# Side-chain swaps in an antibody Fv against OsmE

The target is the osmotically-inducible putative lipoprotein OsmE of Escherichia coli.

Target sequence: CTAYDRTKDQFVQPVVKDVKKGMSRAQVAQIAGKPSSEVSMIHARGTCQTYILGQRDGKAETYFVALDDTGHVINSGYQTCAEYDTDPQAAK

Starting Fv, numbered sequentially along each chain: VH: EVQLVQSGAEVKKPGSSVKVSCKASGGTFDIAYYSWVRQAPGQGLEWMGGIFSFLGTPNYAQKFQGRVTITADESTSTAYMELSSLRSEDTAVYYCARGNDDDYFDVMASWGQGTLVTVSS VL: NFMLTQPHSVSESPGKTVTISCTRSSGNIRGYASYWYQQRPGSAPTTVIYRHDERPSGVPDRFSGSIDSSSNSASLTISGLKTEDEADYYCQSEDSDTDIRVFGGGTKLTVL

The predicted pose of the binder on its target:
């Protein structure tokens, strides 16, 4: 398995893989830093944060963090907020 | 289930410092958040601060900023809280708490037994 | 920077229902998670409600939580009161932007 190791991330973008369901906005920021953007979701209550991890073939590589009304993580993953917020299945 | 065992009761003089430990066992996490909460005799609960098990940057309640130091040692699954410049009003039971992987991360699902710190001249 | 206000004490008879309130001084209660803790004499607290109205495993369903935006308050409701429910109850909330957490002053529940 491709090892993800916090001690080996010194040259990598924000450590988004450590984000867990239920973390507060402040806790996410301690792990991953400031998001590139945060927008209200259309198909769910709350907001969705975008983290820009880098560029590949001229396109941004992104990680999303979805937050509920209280600012706590309900989901996260390697896709855009637009991709997440258009599919009820992605909320799982 | 995570169990939290704290260090024993202490009697301290005003102006000194106390360091309380909180060792976690069972239910293993490589990412955990430890909170410290105190309760003076006959009084309510008061949150002091917290820290991620793997980060060196704690978060403190404003009231304790400057007097409290919270640390964690991931290799021993132990969190620490040190309170300096002790006064008689710091007499309290000090609790540590943390969440479990199965719960909402920010839930204080497991609590230590408490450590009585008595500050008397 | 906010406070949570609870009644000092409440009492009710076995089998009845009691509701303990927790009023937030600033910020809309809907925008901040609410938690409830039970503390029996001589014991560490235990969590009975998180995320406004969720129960941890093992907490009886006669414990329920709710919020009310118009009064800016959270409530813990205990139905079918038992003598074992006699305890202190604390609400807790936080500011998710700062991760600062605040407890209410606590409510002593007496079951007569």
């Amino acid at each position: 398995c491709t090892a993800y190791d916090r001690t080996k991330d010194q040259f990598v973008q924000p450590v988004v893989k450590d984000v867990k369901k239920g973390m507060s906005r402040a806790q996410v920021a301690q792990i991953a830093g400031k998001p590139s953007s945060e927008v209200s979701m259309i198909h769910a209550r709350g907001t969705c944060q975008t983290y820009i991890l880098g560029q590949r073939d001229g396109k941004a590589e992104t990680y999303f963090v979805a937050l509920d009304d209280t600012g706590h993580v309900i989901n996260s993953g390697y896709q855009t907020c637009a991709e997440y917020d258009t599919d009820p299945q992605a909320a799982k | 289930e995570v169990q939290l065992v704290q260090s024993g009761a202490e009697v301290k003089k005003p102006g000194s410092s106390v360091k309380v430990s909180c060792k976690a066992s069972g239910g293993t996490f490589d990412i955990a958040y430890y909170s410290w909460v105190r309760q003076a005799p006959g009084q309510g609960l008061e949150w002091m601060g917290g820290i991620f098990s793997f980060l060196g940057t704690p978060n403190y309640a404003q009231k304790f900023q400057g007097r409290v130091t919270i640390t964690a040692d991931e290799s021993t699954s132990t969190a620490y809280m040190e309170l300096s410049s002790l006064r008689s009003e710091d007499t309290a039971v000090y609790y540590c708490a943390r969440g479990n992987d199965d719960d909402y991360f920010d839930v204080m699902a497991s609590w230590g037994q408490g450590t009585l710190v008595t500050v008397s001249s | 920077n906010f406070m949570l206000t609870q009644p000092h004490s409440v009492s009710e008879s076995p089998g009845k229902t009691v509701t303990i309130s927790c009023t937030r001084s600033s910020g809309n209660i809907r925008g901040y998670a609410s938690y409830w803790y039970q503390q029996r004499p001589g014991s560490a607290p235990t969590t009975v409600i998180y995320r406004h109205d969720e129960r941890p495993s093992g907490v009886p369903d006669r414990f329920s939580g709710s919020i009310d935006s118009s009064s800016n308050s959270a409530s813990l409701t205990i139905s079918g009161l038992k003598t074992e429910d006699e305890a202190d109850y604390y609400c807790q909330s936080e500011d998710s932007d700062t991760d600062i957490r605040v407890f209410g002053g606590g409510t002593k529940l007496t079951v007569l």

Every structure and binding outcome described here is computed rather than measured.

## Round 1: light R30K

Light Arg30 sits near a like charge, target Arg45. What R30K does to predicted binding is leave it about as is. Lysine keeps the positive charge, so any repulsion probably persists. The starting design remains the current lead.

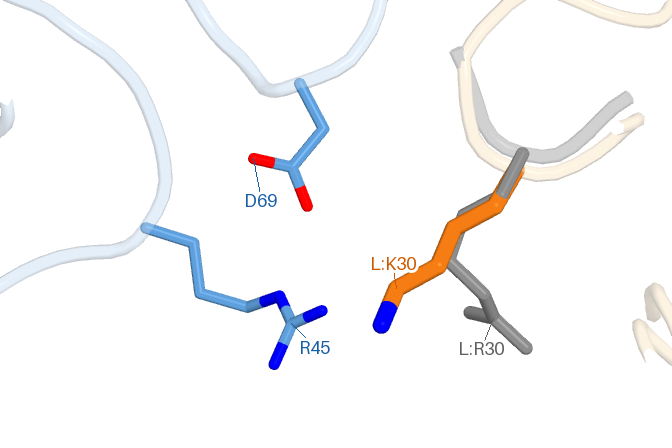
Light R30K, with the old side chain gray, the new one orange, and target Arg45 and Asp69 blue. Dashes in these pictures mark polar contacts in a single prediction; a bond that most other predictions lack is treated as absent in the text.

## Round 2: heavy F52L and L55I, light R30K and G31S

Heavy Phe52 rests against target Met23, Gln27, Gln30 and Ile31, and heavy Leu55 against Gln30. Light Arg30 neighbors target Arg45, while light Gly31 grazes target Asp69 and Thr70.

Predicted affinity is improved, and this variant becomes the current lead. Heavy Leu52 gives up target Met23, while the other swapped positions keep their partners. Aliphatic side chains may fit this helical patch better, but no single swap can take the credit.

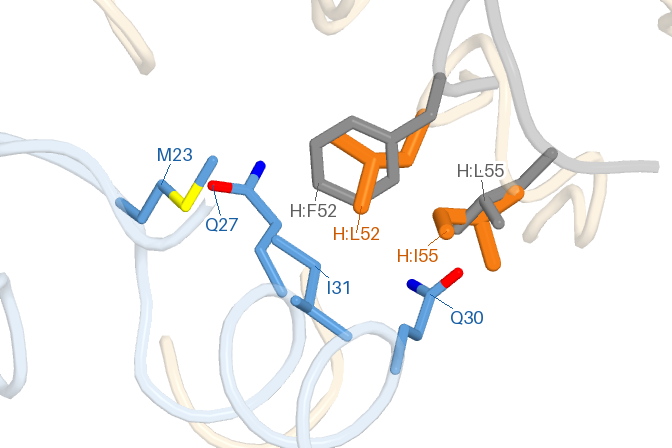
Heavy F52L and L55I with target Met23, Gln27, Gln30 and Ile31.

## Round 3: heavy I31M, light A33T, D99L and R101Q

Heavy Ile31 skims target Met23 and Ile31. Light Ala33 contacts target Thr70, light Asp99 hydrogen-bonds to target Ser24 and Gln27, and light Arg101 just reaches that glutamine.

In the model, this mutant looks like a step backward. Heavy Met31 meets target Asp18 and Lys20, and light Thr33 hydrogen-bonds to target Thr70 and His72, while light Gln101 disengages. Light Leu99 lies against target Ala26 and Gln27, but its side chain cannot hydrogen-bond, which may outweigh the gains.

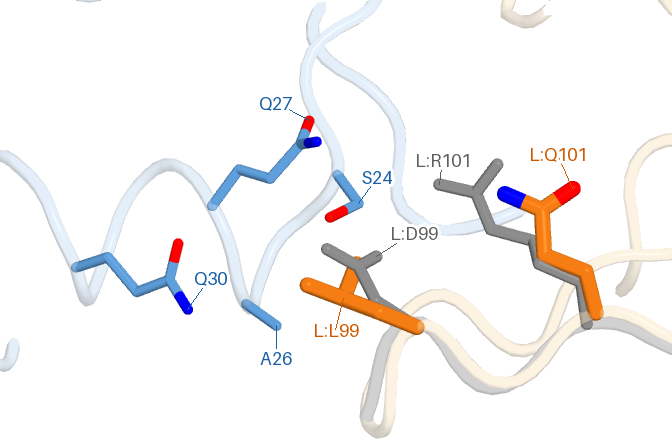
Light D99L and R101Q with target Ser24, Ala26, Gln27 and Gln30.

## Round 4: heavy F29D

Heavy Phe29, in CDR-H1, leans on target Lys20. What F29D does to predicted binding is strengthen it, and the swap is kept. Aspartate holds the same contact, probably adding attraction to the lysine's positive charge. Heavy Asp106 also gains a backbone hydrogen bond with target Gly22.

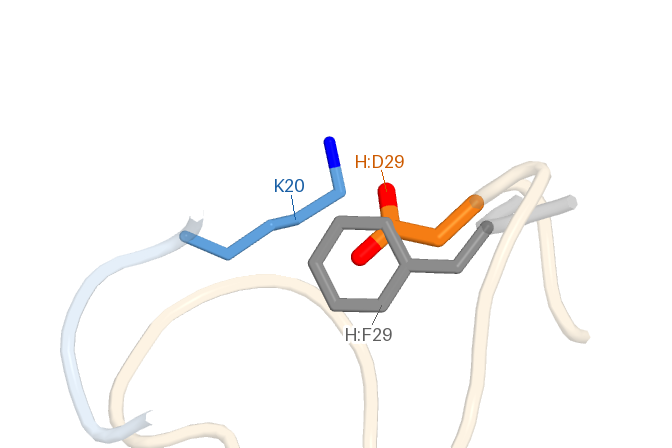
Heavy F29D with target Lys20.

## Round 5: heavy F105T, light S31H, R51V and H52N

Heavy Phe105 covers target Lys20, Gly22, Met23 and Gln27 and makes a backbone hydrogen bond with Lys21. Light Arg51 forms a salt bridge with target Asp68, light His52 contacts target Thr70, and light Ser31 brushes target Asp69 and Thr70.

Computed affinity is compromised. Heavy Thr105 retains only target Gly22, light Val51 loses the bridge, and light Asn52 makes scant contact. Losing the aromatic ring and the ion pair plausibly outweighs a new hydrogen bond from light His31 to the backbone of target Asp69.

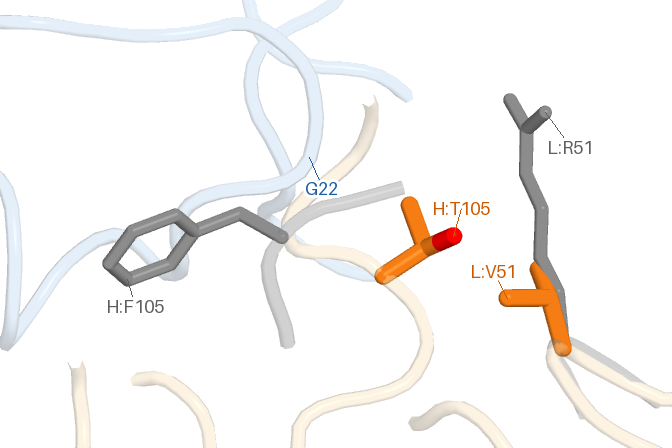
Heavy F105T and light R51V with target Gly22, the old binder laid onto the new pose.

## Round 6: light S96D

Light Ser96 hydrogen-bonds to the target backbone at Ala26 and Thr70 and touches Gly71. As modelled, S96D looks like a wash and is not kept. Aspartate only grazes target Arg25 and Thr70, and light Asp97 loses its salt bridge. The contacts do not explain why this costs so little.

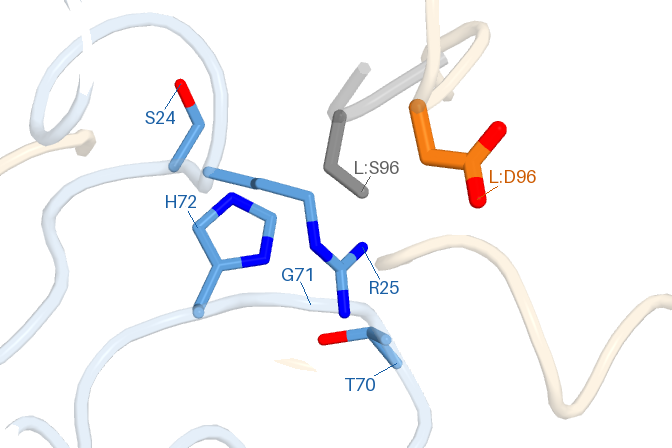
Light S96D with target Ser24, Arg25, Thr70, Gly71 and His72.

## Round 7: heavy I31H and D103W, light R51L and H52T

Heavy Ile31 contacts target Ile31, and heavy Asp103 skims target Lys21. Light Arg51 pairs with target Asp68, and light His52 rests on target Thr70.

What these swaps do to predicted binding is weaken it. Heavy His31 meets target Asp18, heavy Trp103 finds no stable partner, light Leu51 touches target His72, and light Thr52 makes little contact. The lost salt bridge is again a suspect, though not an isolated one.

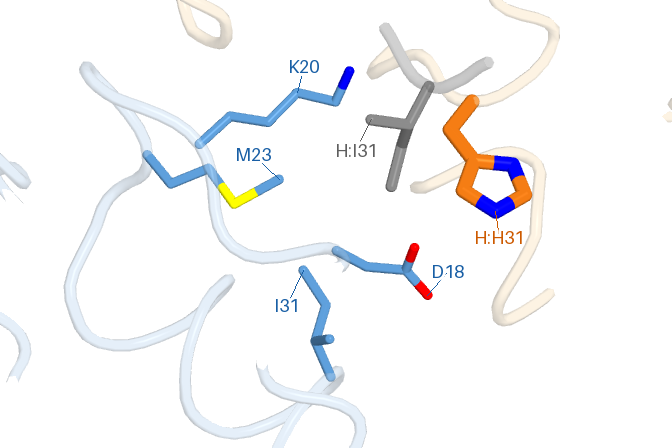
Heavy I31H with target Asp18, Lys20, Met23 and Ile31.

## Round 8: light R101Y

Light Arg101, in CDR-L3, only brushes target Gln27. Predicted affinity for R101Y is essentially unaltered, so the current lead stands. Tyrosine makes no lasting contact, which suggests a peripheral position.

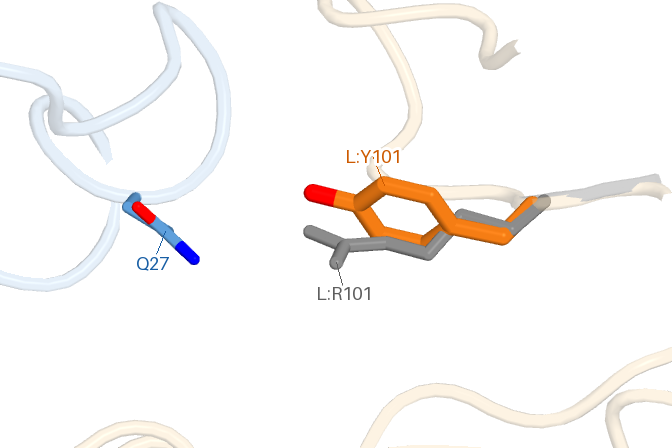
Light R101Y with target Gln27.

## Round 9: light D99K

Light Asp99 hydrogen-bonds to target Ser24 and lies against Gln27. Frankly, D99K looks like a large step backward in the prediction. No reliable pose emerges, so new contacts cannot be read. Like leucine in round 3, lysine removes a short hydrogen-bond acceptor that this site seems to need.

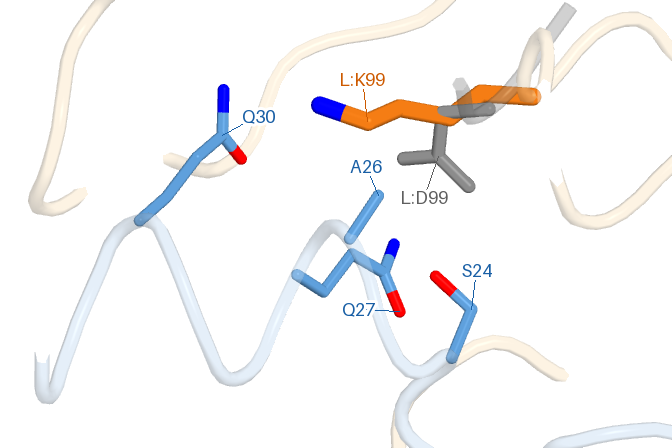
Light D99K with target Ser24, Ala26, Gln27 and Gln30.

## Round 10: heavy I31F

Heavy Ile31 touches target Ile31. What I31F does to modelled binding is leave it much the same, and the swap is dropped. The ring spreads over target Asp18, Lys20, Met23 and Ile31, but heavy Asp106 loses hydrogen bonds to target Gly22 and His72, perhaps cancelling the gain.

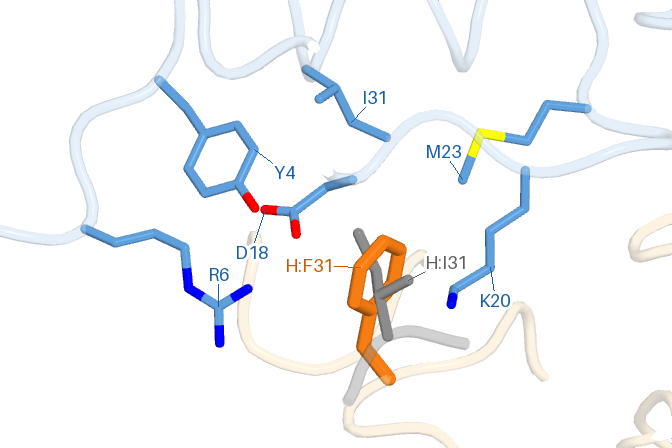
Heavy I31F with target Asp18, Lys20, Met23 and Ile31.

## Round 11: heavy D106N

Heavy Asp106, in CDR-H3, hydrogen-bonds to target Gly22, Gln27 and His72. Computed affinity for D106N is about unaltered, and aspartate stays. Asparagine loses steady contact, but a new salt bridge between heavy Asp30 and target Lys20 may compensate.

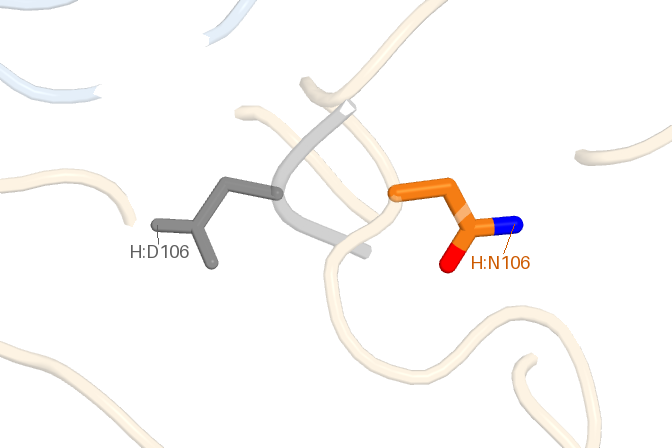
Heavy D106N, the old binder laid onto the new pose, with no target residue near enough to draw.

## Round 12: light S31H and Y35D

Light Ser31 grazes target Asp69 and Thr70, and light Tyr35 just reaches target His72. The double mutant looks like an improvement in the model and becomes the current lead.

Light His31 hydrogen-bonds to the backbone of target Asp69, while light Asp35 has no consistent partner. The same bond appears in round 5, where other losses may mask its value, but neither swap is tested alone.

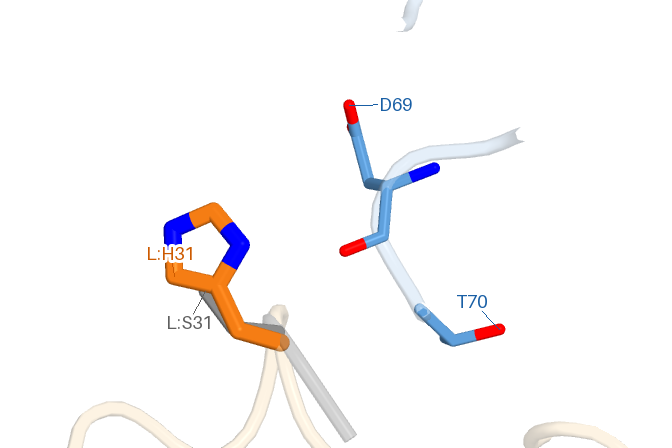
Light S31H with target Asp69 and Thr70.

## Round 13: heavy F105I, D106N and V107D, light K30R

Heavy Phe105 spans target Lys20, Gly22, Met23 and Gln27, and heavy Asp106 hydrogen-bonds to target Gln27 and His72. Heavy Val107 has no regular contact, and light Lys30 skims target Asp69 and Thr70.

The predicted effect on binding is to weaken it. Heavy Ile105 touches only target Lys21, and heavy Asn106 and Asp107 hold nothing steadily. Light Arg30 bridges to target Asp69 but nears Arg45. As in round 5, the missing ring is a likely cause.

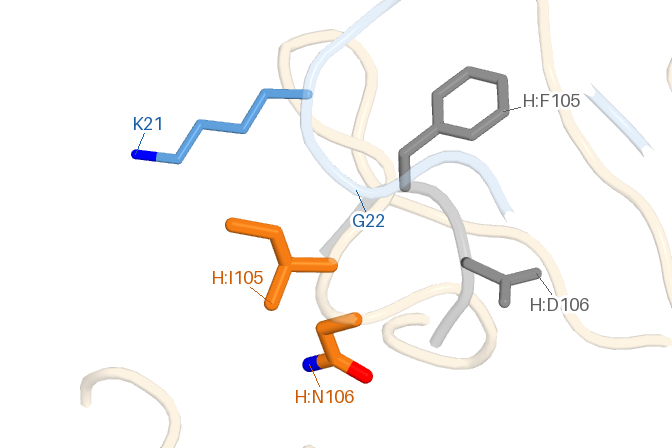
Heavy F105I and D106N with target Lys21 and Gly22, the old binder laid onto the new pose.

## Round 14: heavy D106N, light E94D

Heavy Asp106 hydrogen-bonds to target Gln27 and His72, and light Glu94 to the same histidine. Expected affinity is practically unaltered, and neither swap is kept. Heavy Asn106 bonds to target Gln27 and the Gly22 backbone, while light Asp94 still reaches target His72. These conservative swaps apparently preserve enough polar contact.

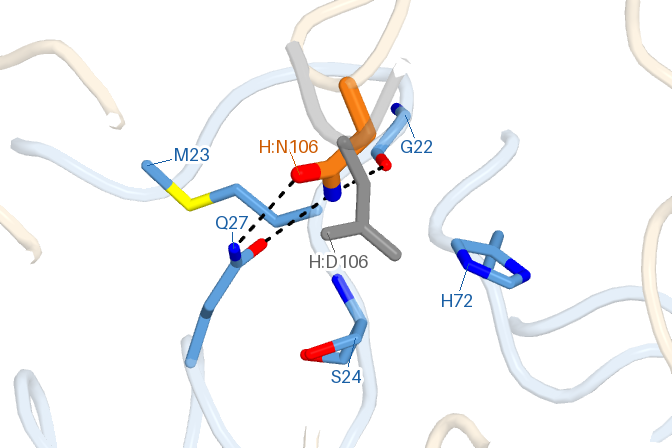
Heavy D106N with target Gly22, Gln27 and His72.

## Round 15: heavy D106Q, light D97E

Heavy Asp106 engages target Gln27 and His72, while light Asp97 forms a salt bridge with target Arg25. This mutant looks like a step backward in predicted binding. Light Glu97 keeps the bridge, but heavy Gln106 disengages. The longer side chains may fit poorly, though a similar disengagement is tolerated in round 11, so the cause is uncertain.

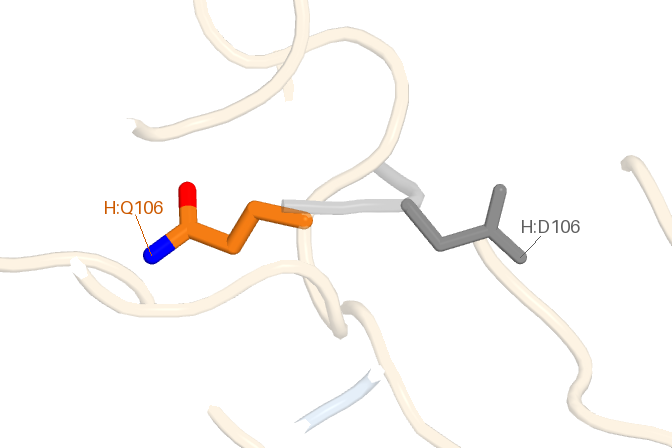
Heavy D106Q, the old binder laid onto the new pose, with no target residue near enough to draw.

## The resulting design

The best design is that of round 12, carrying heavy F29D, F52L and L55I and light R30K, G31H and Y35D. Its predicted binding is far better than that of the start, and its interface is modelled with moderate confidence.

Final sequence: VH: EVQLVQSGAEVKKPGSSVKVSCKASGGTDDIAYYSWVRQAPGQGLEWMGGILSFIGTPNYAQKFQGRVTITADESTSTAYMELSSLRSEDTAVYYCARGNDDDYFDVMASWGQGTLVTVSS VL: NFMLTQPHSVSESPGKTVTISCTRSSGNIKHYASDWYQQRPGSAPTTVIYRHDERPSGVPDRFSGSIDSSSNSASLTISGLKTEDEADYYCQSEDSDTDIRVFGGGTKLTVL

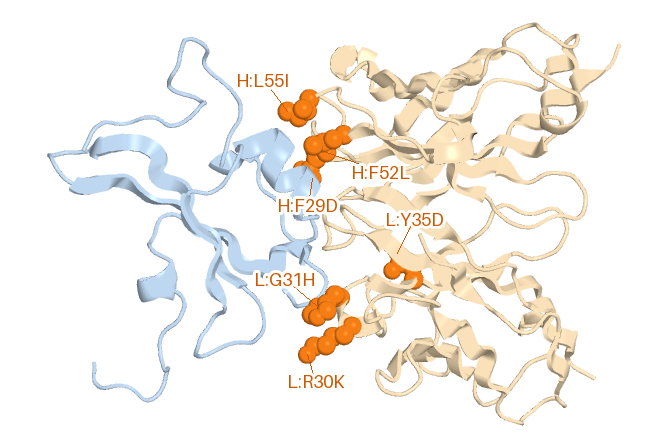
The final complex, with the target pale blue, the binder pale orange, and side chains that differ from the start as orange spheres.

## What OsmE wants from a binder

The predictions favor aspartate at light 99, beside target Ser24 and Gln27, and at heavy 29, where it ends up in a salt bridge with target Lys20. Single swaps support both.

Grouped swaps suggest an aromatic ring at heavy 105 over target Lys20, Gly22, Met23 and Gln27, with aliphatic residues at heavy 52 and 55 along the helix around target Gln30. They also point to light Arg51 opposite target Asp68, and to histidines at light 31 and 52 beside target Asp69 and Thr70.

The predictions disfavor lysine at light 99 and, less certainly, leucine there, smaller branched residues at heavy 105, hydrophobic replacements for light Arg51, and lengthening heavy 106 and light 97 together. Aromatic rings at heavy 31 or light 101 bring no predicted gain.